# Designing a minibinder against a bacterial rhodanese domain

The target is a bacterial rhodanese domain-containing protein.

Target sequence: MSLKNITPEQAKQILESDGTAVYIDVRTEPEFVNGHVPKAVNIPVVWPDPATRQMKPNPDFVNVVSAHFSKGKRIIVGCQAGGRSQFAAELLTQDGFEDVSNMQGGFGGARDPMGRVIAPGWSQLGFPVEMESPPDRSYASLQKNVG

Starting minibinder, 94 residues: DIRDVFREVFGSEFTVVFIRRDKFDDSDGELIEIYNSRGIRISALVQDKPEGRYKATLVARKPSIGYEAILRVEGPLEEVRRALREFFEEVRRQ

Predicted structure:
Amino acid sequence: MSLKNITPEQAKQILESDGTAVYIDVRTEPEFVNGHVPKAVNIPVVWPDPATRQMKPNPDFVNVVSAHFSKGKRIIVGCQAGGRSQFAAELLTQDGFEDVSNMQGGFGGARDPMGRVIAPGWSQLGFPVEMESPPDRSYASLQKNVG
Amino acid sequence: DIRDVFREVFGSEFTVVFIRRDKFDDSDGELIEIYNSRGIRISALVQDKPEGRYKATLVARKPSIGYEAILRVEGPLEEVRRALREFFEEVRRQ
């Protein structure tokens, strides 16, 4: 059982060189459609709850991942800054996924409370960004197999 | 303001809930959840832009029929209002 933290540079190298690897964007749907890692799939790990106005875990997260990817799949998870995707990586690892890496800095970069960048993100490094949400990679499409 | 526009456009047929403000990339923004009793849900992000402009991103879905629609619009308040009204008319019929 292995949980790894990797840089956006390492994630880019893996995704470009290993066509069997998948990037799972665990951000909310509006964040994903505003720009994401090319070929990413969107499976939110936390969800806004209108009743409490808080972000809460998506109860279907592990089930949706499992419906589409085997436990041996090479998976990179990423969010906006790294926190949500660390949680996602822990959930998947606990459920027996064997090759899960967390992309540090996420899509937009991690910042300290003063707003200073402490880990650069995919977009801040100028890496390619895909704006379209193809139907086979949207959360709406992916959740069909669960509910 | 933009919150009033969301209430005006969606409020007749949807519940509109403003979740929280936060930083989204290089701008301040607000997460909004919009839903009705027929299973249509719209997740929205509205980002403040210079000179009183807004960038609005909405993802609508109805899982029971596999429906998904996306709106991305950036502009002054009235341009956003028009785009939101067009989106409302499309989504409400699902």
């Amino acid at each position: 059982m292995s949980l790894k933290n990797i840089t956006p540079e390492q994630a880019k190298q893996i995704l470009e060189s290993d066509g069997t690897a998948v990037y799972i964007d665990v951000r909310t749907e509006p964040e994903f459609v505003n720009g994401h890692v090319p070929k990413a799939v969107n499976i939110p790990v936390v969800w806004p709850d209108p009743a409490t106005r808080q972000m809460k875990p998506n109860p279907d997260f592990v089930n949706v991942v499992s419906a589409h990817f085997s436990k041996g799949k090479r998976i990179i998870v990423g969010c906006q800054a790294g926190g949500r995707s660390q949680f996602a990586a822990e959930l998947l690892t606990q459920d027996g996924f064997e090759d899960v890496s967390n992309m540090q800095g996420g899509f937009g970069g991690a910042r300290d409370p003063m707003g200073r960048v402490i880990a650069p993100g995919w977009s801040q490094l100028g890496f390619p960004v895909e704006m379209e949400s193809p139907p086979d990679r949207s959360y709406a499409s992916l959740q069909k197999n669960v509910g | 303001d933009i919150r009033d526009v969301f209430r005006e456009v969606f409020g007749s047929e949807f519940t509109v809930v403003f979740i929280r403000r936060d930083k989204f990339d290089d701008s301040d923004g607000e997460l909004i959840e919009i839903y009705n009793s027929r299973g249509i849900r719209i997740s929205a992000l509205v980002q403040d832009k210079p000179e009183g402009r807004y960038k609005a991103t909405l993802v609508a879905r109805k899982p029971s029929i596999g429906y998904e629609a996306i709106l991305r619009v950036e502009g002054p308040l009235e341009e956003v209002r028009r785009a939101l009204r067009e989106f409302f008319e499309e989504v409400r019929r699902q």

The site on the target includes a helical patch (E29 to N34), a strand-and-loop segment (W47 to M55), the stretch from C79 to R84, and residues around M131 and A140. All structures and binding effects here are computed, and only experiments could confirm them. Each design is made from, and compared with, the best so far, called the working design.

## R72M

If I introduce R72M, does predicted binding go down? Yes, it drops sharply. Binder R72, on strand 5, hydrogen-bonds to the backbone of target V33 and M131. Methionine's side chain cannot donate such bonds, and the binder no longer docks convincingly, which suggests a lost anchor. R72 stays.

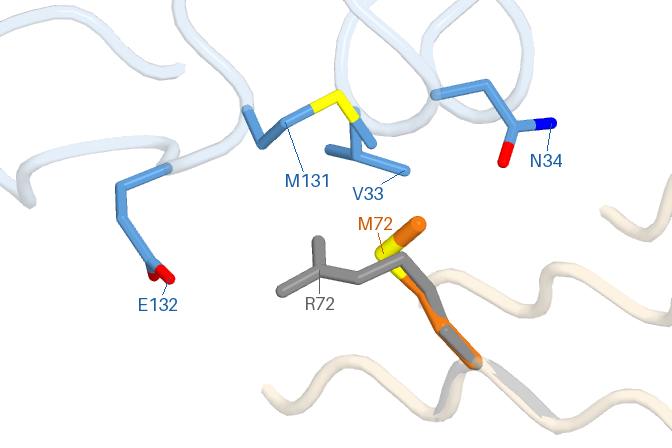
R72M laid onto the earlier pose near target V33 and M131, with the old side chain gray, the new one orange and target residues blue. Only one of the repeated predictions is pictured each time, with dashes for its possible hydrogen bonds; the text counts only contacts that most of the models share.

## I70L

Does I70L weaken or strengthen the modelled grip? Neither, it is essentially unchanged. Both isomers rest against target V33 from strand 5, so this hydrophobic contact seems to accept either shape. The working design keeps I70.

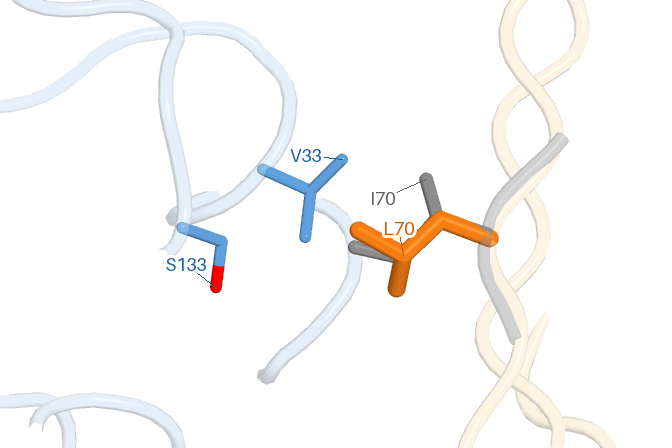
I70L beside target V33 and S133.

## E33D+R72Y

Tighter or looser predicted binding after E33D+R72Y? Much looser. Before, binder E33 lies against target P48 and R72 makes its backbone hydrogen bonds; afterwards, no reliable binding arrangement emerges. Tyrosine cannot reproduce arginine's several donors, a likely cause given R72M, though the shorter D33 may contribute. Neither mutation is kept.

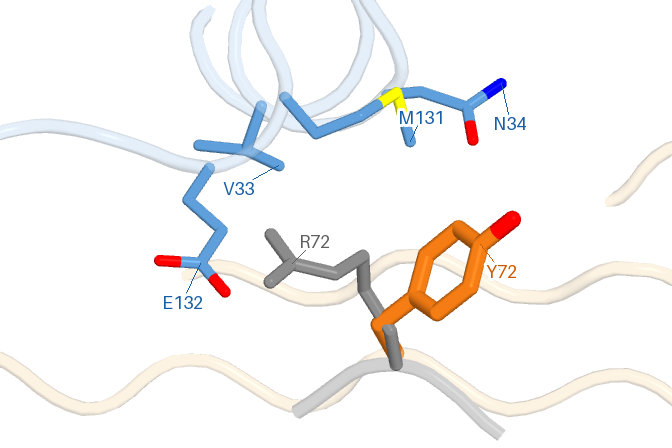
R72Y with target V33, N34, M131 and E132.

## V17W

With V17W, is the binder expected to become less sticky? No, it becomes stickier. On strand 1, V17 touches target P50 and R53, whereas W17 reaches P48, D49, R53 and Q54. The broad indole ring probably helps by covering more of this segment. Other contacts shift too: binder I19 trades target R53 for M55, and binder Q47 gains a hydrogen bond to target N34. This becomes the working design.

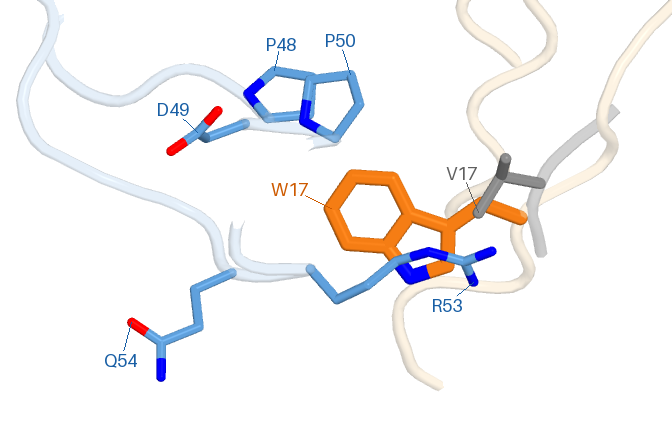
V17W with target P48, D49, P50, R53 and Q54.

## R20E+T57V

If I introduce R20E+T57V, does computed binding go down? No, it goes up. Binder R20 only grazes target M55, and E20 has no lasting contact. On strand 4, V57 sits against target P30, V33 and N34 as threonine does, but gives up the hydrogen bond to N34.

A methyl in place of a hydroxyl may suit the nonpolar P30 and V33, but the charge reversal in the loop could also matter. Both mutations carry forward.

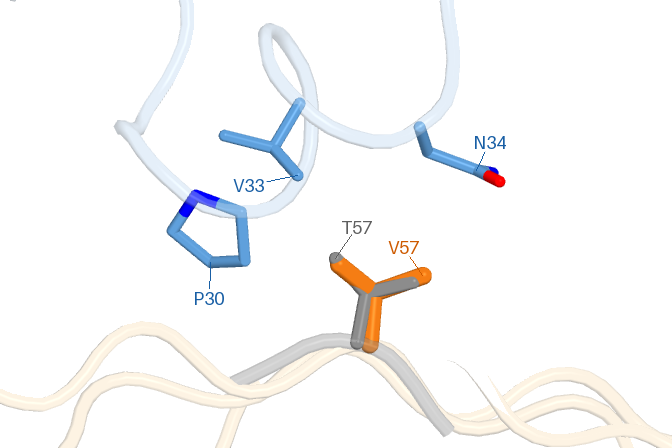
T57V with target P30, V33 and N34.

## I19F+V57A

Does I19F+V57A weaken or strengthen the predicted grip? Neither, it stays about level. Binder loop residue I19 touches target M55, and the larger F19 adds P48 and Q54. Meanwhile, the small A57 loses target P30 and V33, retaining only N34. A gain and a loss may cancel. The working design is unchanged.

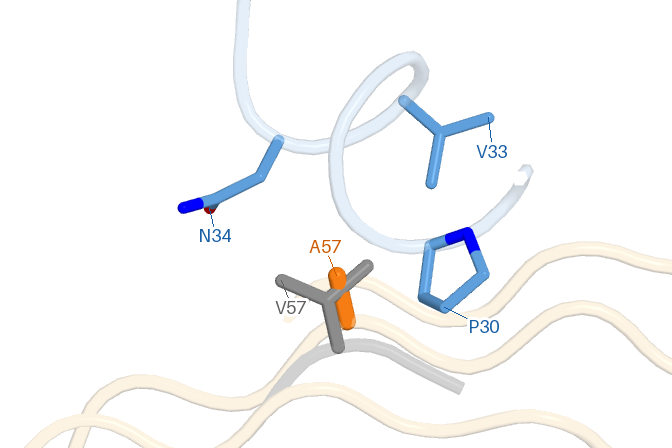
V57A with target P30, V33 and N34.

## D26L

Tighter or looser modelled binding after D26L? Neither, really. Binder loop residue D26 hydrogen-bonds to the backbone of target A81 and forms a salt bridge with R84. Leucine only brushes target E31, Q80 and R84. Perhaps those polar bonds do little more than repay the cost of taking aspartate out of water. D26 stays.

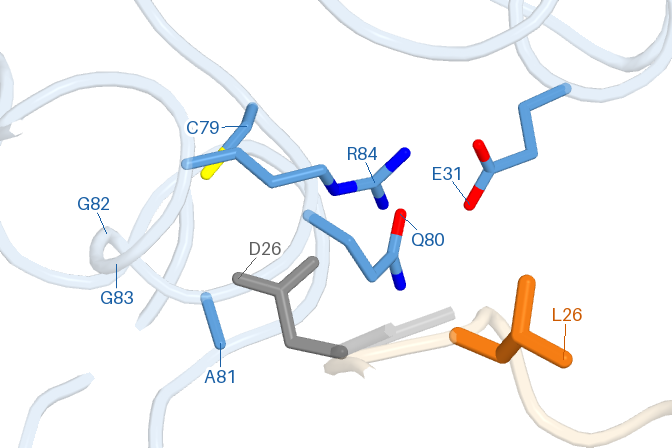
D26L near target E31, Q80, A81 and R84.

## L31A+E33G

With L31A+E33G, is the binder predicted to become less sticky? Yes, less sticky. On strand 2, L31 lightly touches target T28 and P30, and E33 rests on P48. Neither replacement holds a contact. Shorter side chains may leave a gap, and glycine may loosen the strand, but the two mutations' effects cannot be separated. Both are dropped.

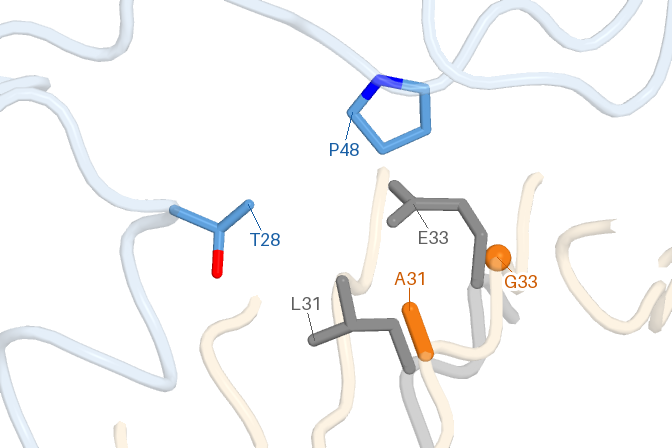
L31A+E33G with target T28 and P48.

## S27K

If I introduce S27K, does predicted binding go down? No, it holds steady. Binder loop residue S27 just skims target E31, Q80 and R84, and lysine finds no stable partner, so there seems little to lose or gain. The mutation is not adopted.

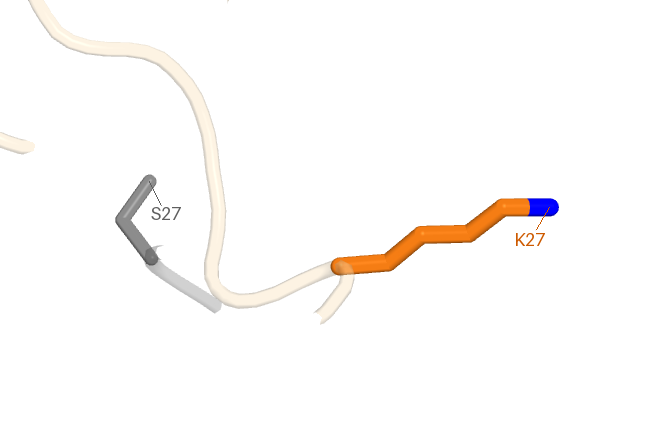
S27K, with the old binder laid onto the new pose and no target residue close enough to draw.

## R61E

Does R61E weaken or strengthen the computed grip? Neither, it is much the same. From strand 4, R61 forms a salt bridge with target E29, hydrogen-bonds to Q143 and touches A140. Glutamate keeps the A140 contact but puts a negative charge beside E29. That would ordinarily be unfavorable, and the contacts do not explain the tolerance. R61 stays.

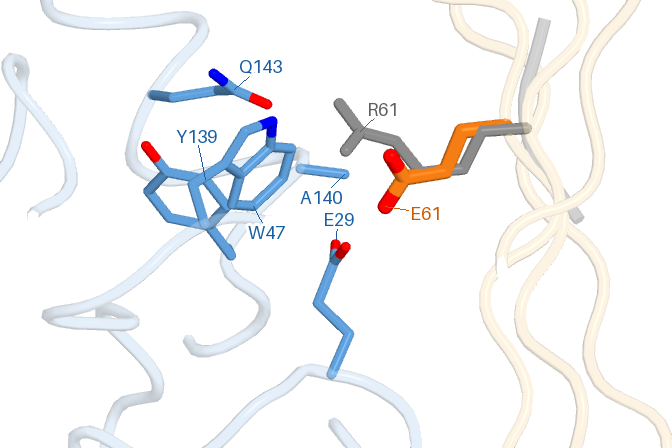
R61E with target E29, A140 and Q143.

## D28Q+S43N

Tighter or looser predicted binding after D28Q+S43N? Far looser. Binder loop residue D28 lies against target Q80 and hydrogen-bonds to it, while Q28 only grazes Q80 and G108. On strand 3, both S43 and N43 touch target P30. The lost bond may matter, or asparagine may crowd the proline; this pair cannot tell us which. Neither is kept.

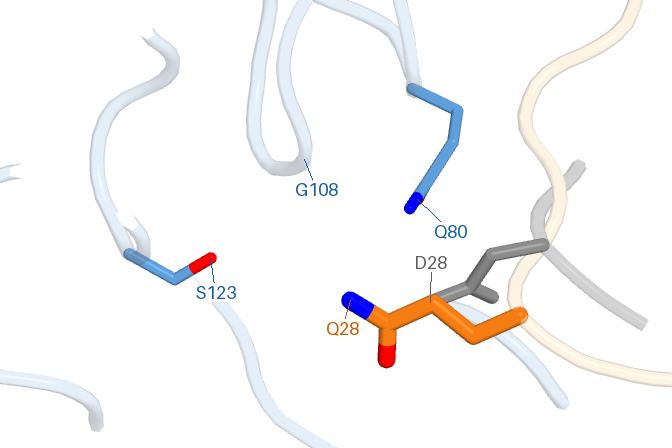
D28Q with target Q80, G108 and S123.

## L31R+K55Y

With L31R+K55Y, does the modelled binder become less sticky? Yes, it does. Where binder L31 makes only glancing contacts, R31 presses against target T28 and M55, but brings positive charge near target R84. Binder Y55 retains lysine's hydrogen bond to target N34 and adds packing there.

Nearby, binder L45 loses target P30 and N34, and V57 loses V33. Repulsion or disturbed packing could outweigh the new contacts. Both mutations are dropped.

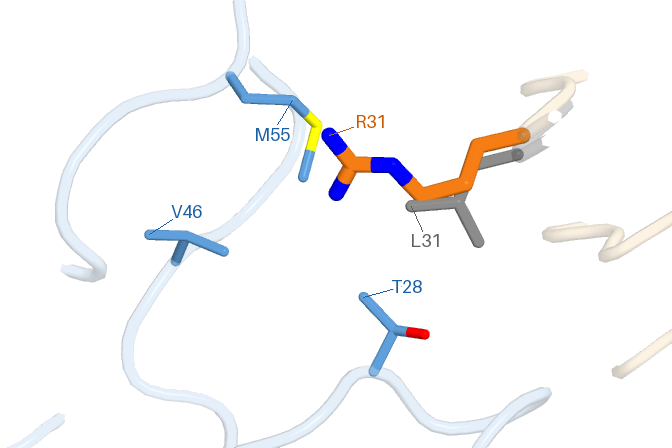
L31R with target T28, V46 and M55.

## E33Q

If I introduce E33Q, does predicted binding go down? Yes, it drops. Both side chains touch target P48, so the contacts do not explain the loss. Because their shapes are so similar, glutamate's charge may matter, possibly within the binder itself. E33 stays.

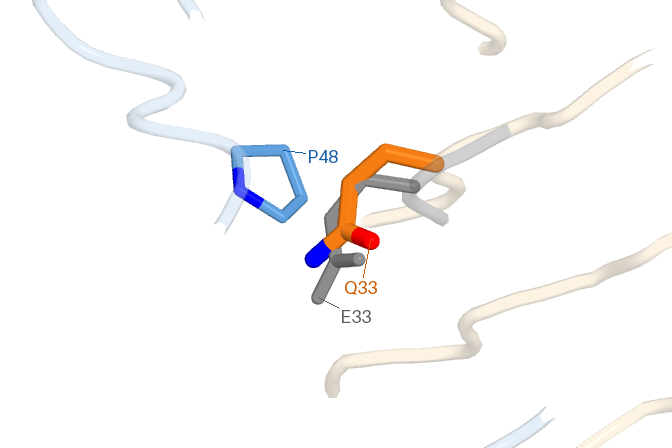
E33Q beside target P48.

## R61K

Does R61K weaken or strengthen the expected grip? Neither, it hardly moves. Lysine preserves the salt bridge with target E29 but loses the A140 and Q143 contacts. Together with R61E, this suggests a permissive position. The working design keeps R61.

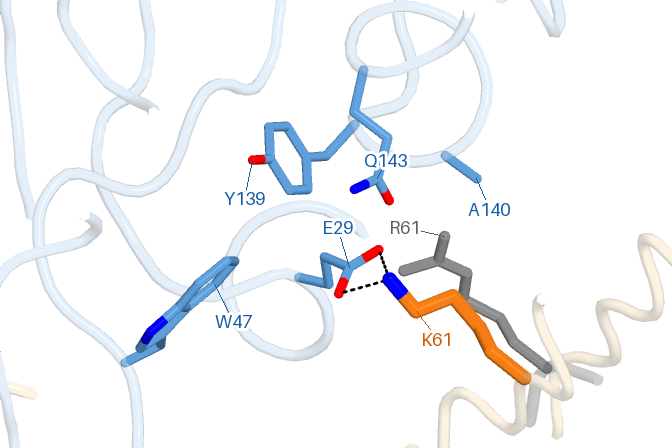
R61K with target E29, A140 and Q143.

## S27F+Y35K

Tighter or looser computed binding after S27F+Y35K? Tighter. Like serine, F27 only skims target E31, Q80 and R84, adding a light touch on M55. On strand 2, K35 gives up tyrosine's contact with target P50.

These direct contacts hardly explain the gain. It may come from a shift in the binder's loop, where I19 now reaches target Q54, and E20 settles against target R53 with a backbone-to-backbone hydrogen bond. Neither mutation can be credited alone, and both are kept.

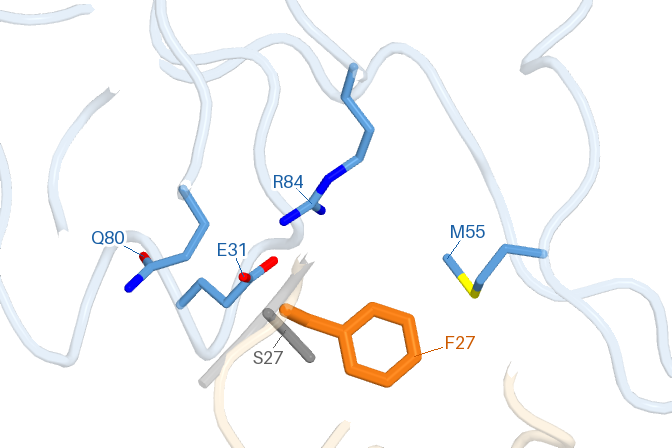
S27F with target E31, M55, Q80 and R84.

## The final design

The best design carries V17W+R20E+S27F+Y35K+T57V. It is predicted to bind far better than the start, with a confidently modelled interface.

Final sequence: DIRDVFREVFGSEFTVWFIERDKFDDFDGELIEIKNSRGIRISALVQDKPEGRYKAVLVARKPSIGYEAILRVEGPLEEVRRALREFFEEVRRQ

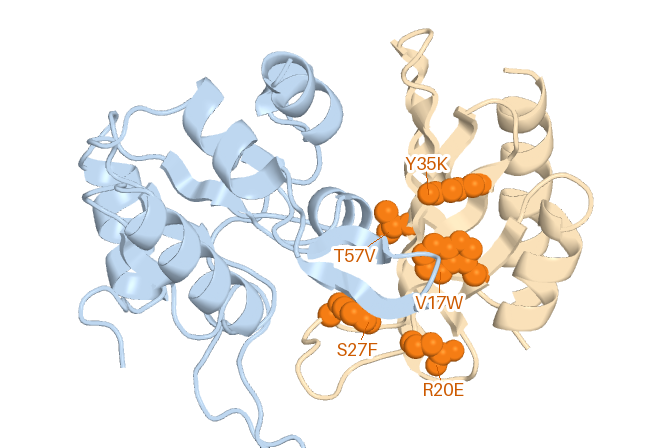
The whole final complex, with the target pale blue, the binder pale orange and side chains that differ from the start as orange spheres.

## What this target wants from a binder

The predictions favor arginine at binder position 72, bonding to the backbone of target V33 and M131, and tryptophan at 17, spread across target P48 to R53. At binder position 33, beside target P48, they prefer glutamate to glutamine. The binder's nonpolar L45, V57, V59 and I70 cover the patch around target P30 and V33, with leucine equally acceptable at 70.

Evidence from paired mutations is less specific. It supports adopting binder E20 with V57 and F27 with K35, while retaining D28, L31 and the small S43. The salt bridges from binder positions 26 and 61 appear dispensable.

The predictions argue against replacing R72, neutralizing E33, trimming binder positions 31 and 33 together, or introducing D28Q+S43N or L31R+K55Y.